Side-chain swaps in a nanobody against a Brachyspira lipocalin-like protein

The target is a lipocalin-like domain-containing protein from Brachyspira: MKKIITTILALTLLSAFSMSCSKGFNFYDLGGTWVGNGGSFSIDTSAKTINKDNKIYTISGDLPETKAQMLTITFQNVDMGTTLVFTSKTEANGTGDFNGSWTKQ

The starting nanobody, numbered sequentially rather than by an antibody scheme: DVQLVESGGGLVQAGGSLRLSCAASGFTVSDDVMYWGRQAPGKGREWVSGIDPVDGYTYYADSVKGRFTISRDNAKNTLYLQMNNLKPEDTALYYCARLDIKGSFKLYWGQGTQVTVSS

Every structure and effect on binding described here is computed, not measured.

The first variant swaps tyrosine 59 to glutamine in the binder's CDR2 loop. On this prediction, binding would be about the same. Tyr59 only grazes target Asp62 and Thr72, whereas glutamine hydrogen-bonds to the backbone of both. The new bonds bring no net advantage, and the starting design remains the template, the best design so far on which each swap is made.

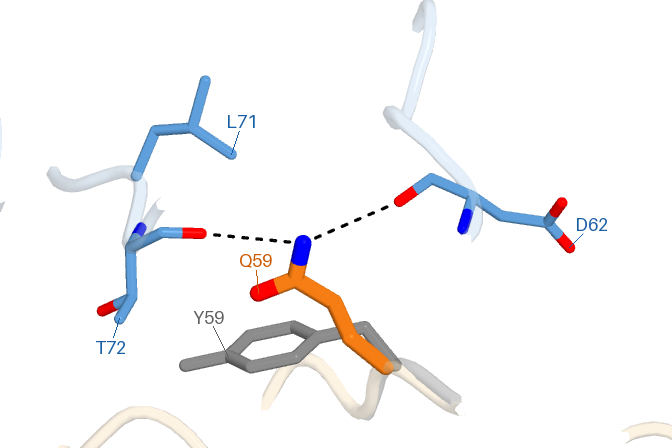
Tyrosine 59 (gray, old) to glutamine (orange, new), with target Asp62, Leu71 and Thr72 in blue. Dashes in these pictures mark polar contacts in a single prediction; a bond that most other predictions lack is treated as absent in the text.

Swapping tyrosine 59 to serine strengthens the predicted interaction. Serine merely brushes target Asp62, but binder Trp47 now meets target Gly61, binder Trp109 meets target Met80, and the binder's own Asp62 no longer lies near the like-charged target Asp62. A small side chain may let the surrounding surfaces settle together. This variant becomes the template.

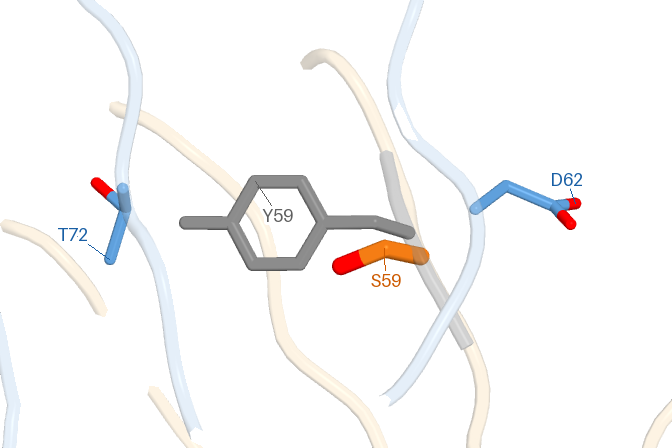
Tyrosine 59 to serine, with target Asp62 and Thr72.

Next comes valine 29 to phenylalanine in CDR1, and the computed verdict is a loss. Neither side chain touches the target consistently. Binder Asp55 gains a hydrogen bond to the backbone of target Gln69, while binder Tyr35 loses target Thr74. The contacts offer no clear explanation, and Val29 stays.

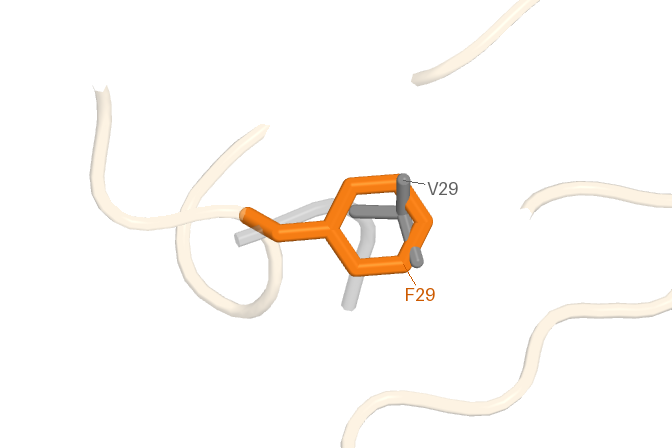
Valine 29 to phenylalanine, with no target residue near enough to draw.

If phenylalanine 105 is swapped to histidine in CDR3, the nanobody is expected to bind far worse. Phenylalanine rests against target Val85 and Asn93, while histidine only skims target Asn93 and Thr95. The smaller, more polar ring probably covers this strand surface poorly. The template keeps Phe105.

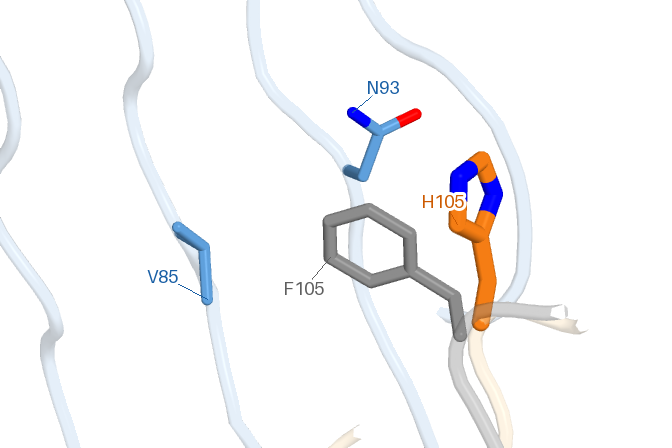
Phenylalanine 105 to histidine, with target Val85 and Asn93.

Valine 33 to leucine, in CDR1, is a predicted step back from the template. Valine touches only target Thr72, and leucine adds target Met70 and Val85. However, binder Tyr35 loses target Thr74, so the extra reach may come at a neighbour's expense. The swap is dropped.

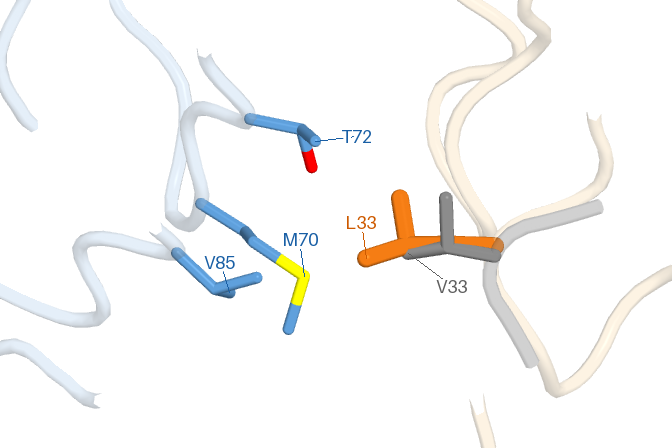
Valine 33 to leucine, with target Met70, Thr72 and Val85.

Aspartate 52 to glutamine, in CDR2, strengthens modelled binding. Aspartate lies against target Met70 and hydrogen-bonds to target Thr72. Glutamine keeps both contacts, packs against Thr72 too, and bonds to the backbone of both residues. Its greater length and its amide, which can donate as well as accept hydrogen bonds, likely suit this exposed backbone. Gln52 joins the template.

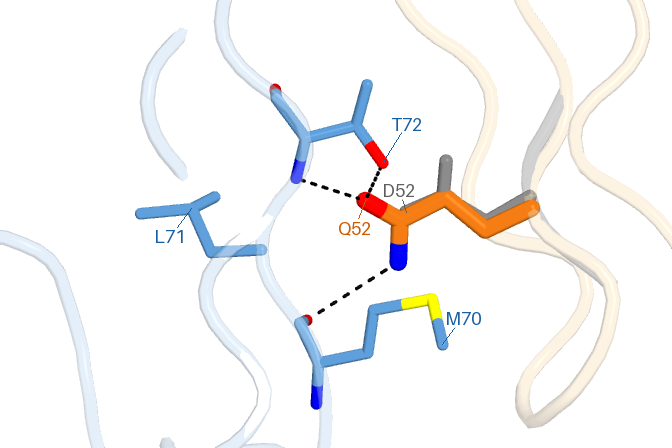
Aspartate 52 to glutamine, with target Met70, Leu71 and Thr72.

Valine 33 to leucine is now tried alongside Gln52, and on this prediction it would make binding much weaker. Leucine, like valine, touches only target Thr72 here. Binder Gln52 loses its bonds to the backbone of target Met70 and Thr72, and binder Tyr35 again loses target Thr74. Disturbing the glutamine may be why the same swap costs more in this setting. Valine stays.

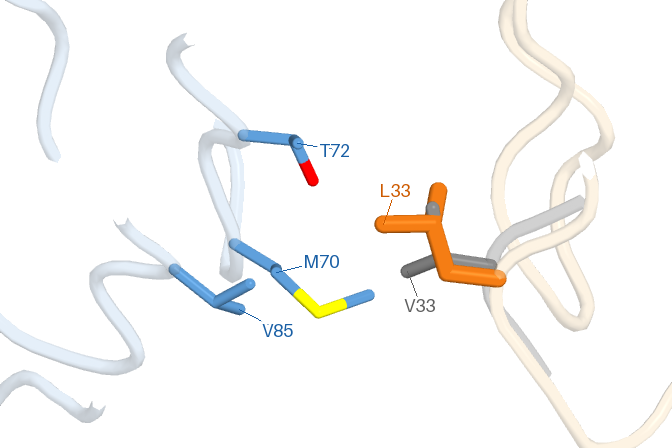
Valine 33 to leucine, with target Met70, Thr72 and Val85.

The thing to know about glutamine 52 to serine is that it greatly weakens the predicted interaction. The packing and hydrogen bonds with target Met70 and Thr72 vanish, and serine forms no lasting contact in their place. Although polar, it seems too short to span the gap. Gln52 is retained.

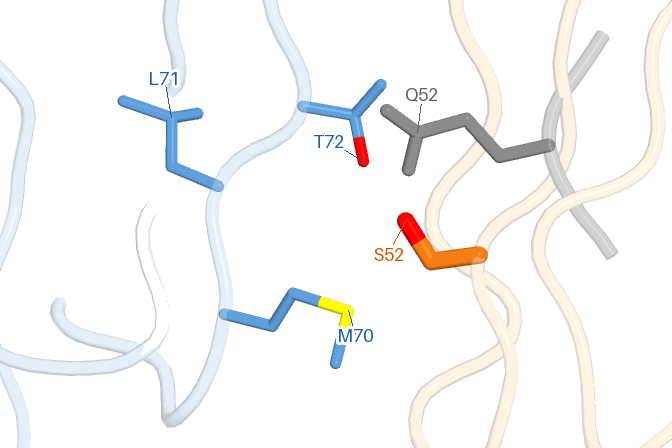
Glutamine 52 to serine, with target Met70, Leu71 and Thr72.

For valine 33 to tyrosine, the computed verdict is a gain. The ring keeps valine's contact with target Thr72 and extends to Thr74. Binder Tyr35 leaves those threonines and hydrogen-bonds to the backbone of target Met80, a residue binder Trp47 no longer touches. Binder Tyr57 gains packing against target Asp62 and a bond to the Leu63 backbone. By covering both threonines, Tyr33 may free Tyr35 for a better role. It enters the template.

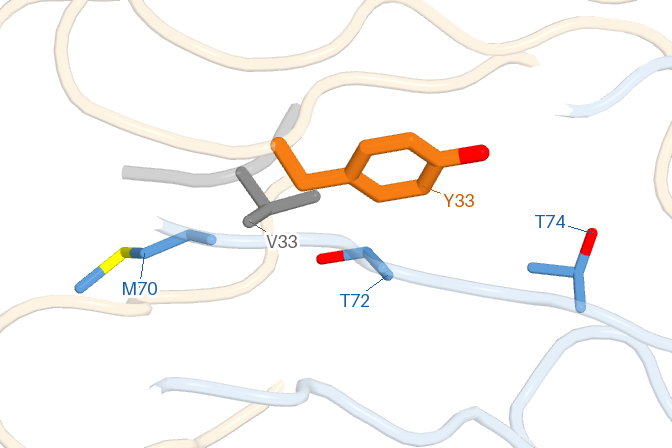
Valine 33 to tyrosine, with target Met70, Thr72 and Thr74.

If tyrosine 57 is swapped to aspartate in CDR2, the nanobody is predicted to bind much worse. Tyrosine lies along the target loop of Asp62, Leu63 and Pro64 and bonds to its backbone. Aspartate reaches only Pro64, and binder Ser59 loses target Gly61. Lost coverage is the likely cost, perhaps compounded by a negative charge near target Asp62. Tyr57 stays.

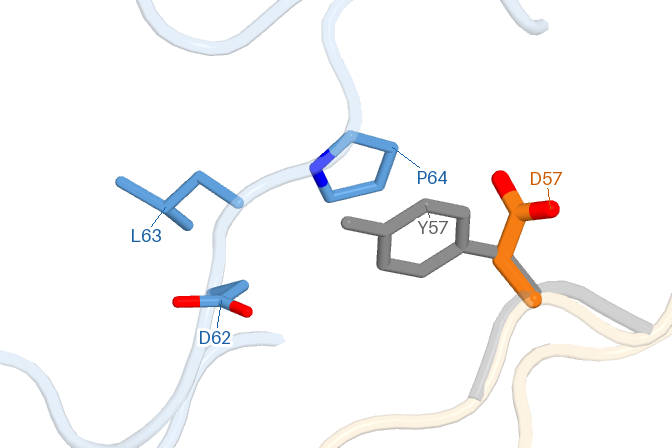
Tyrosine 57 to aspartate, with target Asp62, Leu63 and Pro64.

Tyrosine 33 to serine is a large predicted regression from the template. Serine touches and hydrogen-bonds to target Thr72 but misses Thr74. Binder Tyr35 returns to that threonine and gives up its bond to the target Met80 backbone, supporting the idea that the two tyrosines work together. The swap is discarded.

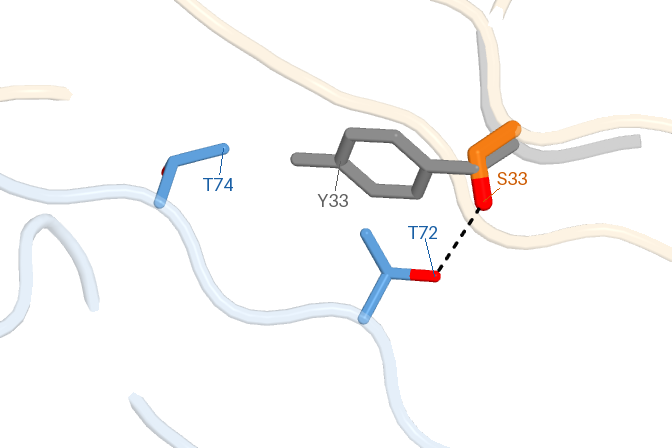
Tyrosine 33 to serine, with target Thr72 and Thr74.

Leucine 99 to isoleucine, in CDR3, leaves modelled binding essentially unchanged. Both touch target Val85, and isoleucine adds Thr83. Binder Phe105 gains target Val85 while binder Leu107 loses target Thr95. These similarly hydrophobic isomers appear to redistribute packing without improving it, so Leu99 remains.

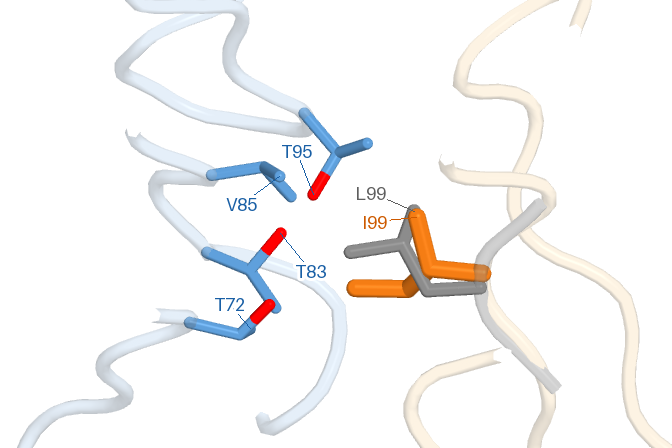
Leucine 99 to isoleucine, with target Thr72, Thr83, Val85 and Thr95.

Leucine 107 to glutamate, also in CDR3, would make binding weaker on this prediction. Leucine contacts target Gly81 and Thr95, and glutamate keeps only Thr95. Although binder Gln52 gains packing against target Thr72, the lost contact and the cost of partly burying a charge plausibly outweigh it. Leu107 is kept.

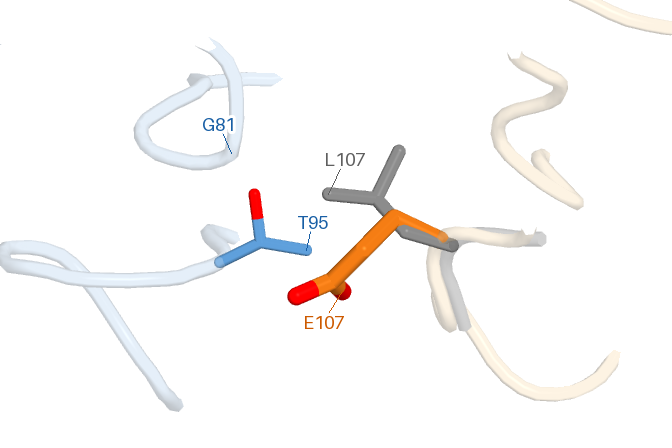
Leucine 107 to glutamate, with target Gly81 and Thr95.

Swapping isoleucine 101 to proline in CDR3 leaves the predicted interaction much as it is. Proline keeps target Met70 but loses Val85, which binder Phe105 picks up as it leaves target Thr87. Binder Pro53 and Leu99 gain target Met70 and Thr72 respectively, while binder Leu107 loses target Thr95. The shifts seem to cancel, and Ile101 stays.

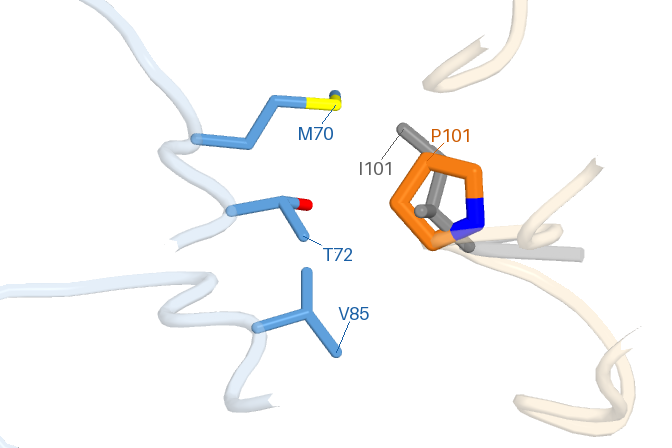
Isoleucine 101 to proline, with target Met70, Thr72 and Val85.

For tyrosine 33 to isoleucine, the computed verdict is a heavy loss. Isoleucine touches target Met70, Thr72 and Val85, but not Thr74. Binder Tyr35 and Tyr57 lose their bonds to the backbone of target Met80 and Leu63 respectively. Touching more residues apparently cannot replace the arrangement that the ring supports. Tyr33 is retained.

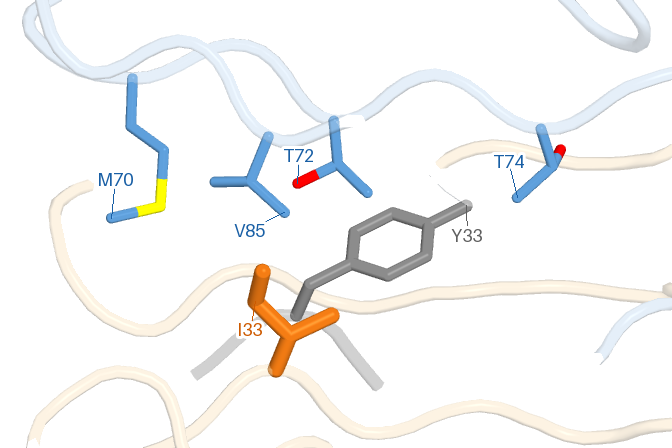
Tyrosine 33 to isoleucine, with target Met70, Thr72, Thr74 and Val85.

If serine 59 is swapped back to tyrosine, the nanobody is expected to bind far worse. Serine sits against target Gly61, whereas tyrosine meets Pro64. Binder Trp47 loses target Gly61, and binder Tyr57 loses both its packing and its hydrogen bond with target Leu63. The bulky ring probably holds its neighbours away from this loop. Ser59 stays.

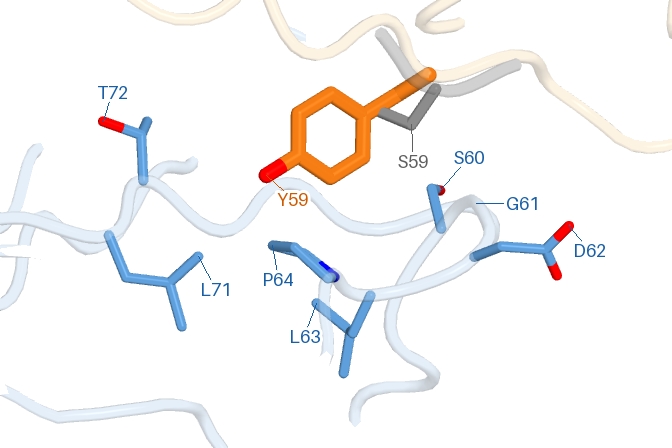
Serine 59 to tyrosine, with target Ser60 through Pro64, Leu71 and Thr72.

The best design overall carries tyrosine 59 to serine, aspartate 52 to glutamine and valine 33 to tyrosine. It is predicted to bind far better than the starting nanobody, and its interface is modelled with confidence.

Its sequence: DVQLVESGGGLVQAGGSLRLSCAASGFTVSDDYMYWGRQAPGKGREWVSGIQPVDGYTSYADSVKGRFTISRDNAKNTLYLQMNNLKPEDTALYYCARLDIKGSFKLYWGQGTQVTVSS

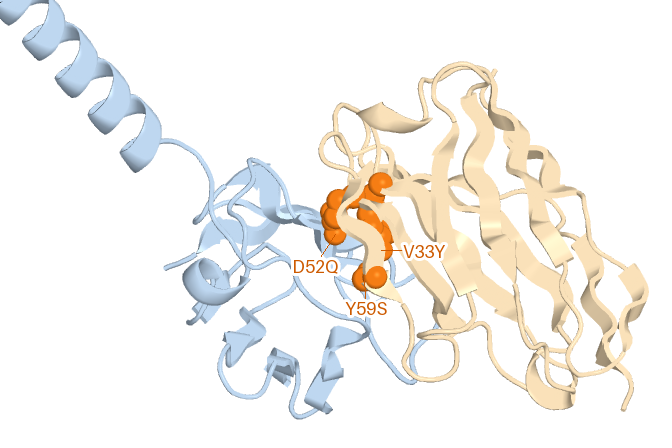
The whole final complex, with the target pale blue, the binder pale orange and the changed side chains as orange spheres.

Against this target, the predictions favor side chains that cover its surface and reach its backbone without displacing their neighbours. At binder position 33 they favor tyrosine, which spans target Thr72 and Thr74 while binder Tyr35 bonds to the target Met80 backbone. Position 52 suits a long, neutral amide that reaches the backbone of target Thr72. The target loop from Gly61 to Pro64 is best met by tyrosine at 57 and a small residue at 59.

In CDR3, the predictions favor hydrophobic side chains: Leu99 and Ile101 around target Val85 and Met70, Phe105 on target Thr87 and Asn93, and Leu107 on target Gly81 and Thr95. Isoleucine at 99 and proline at 101 are tolerated. The framework contributes too, though no variant tests it: binder Arg45 and Lys65 form salt bridges with target Asp79 and Asp62 respectively, binder Arg45 and Tyr95 touch target Met80, and binder Trp47 covers target Ser60, Gly61 and Thr74.

The predictions argue against leucine, isoleucine or serine at 33, a short side chain at 52, bulk at 29 or 59, acidic residues at 57 or 107, and histidine at 105. Extra contacts at the swapped position are not enough, so check what each swap does to the residues around it.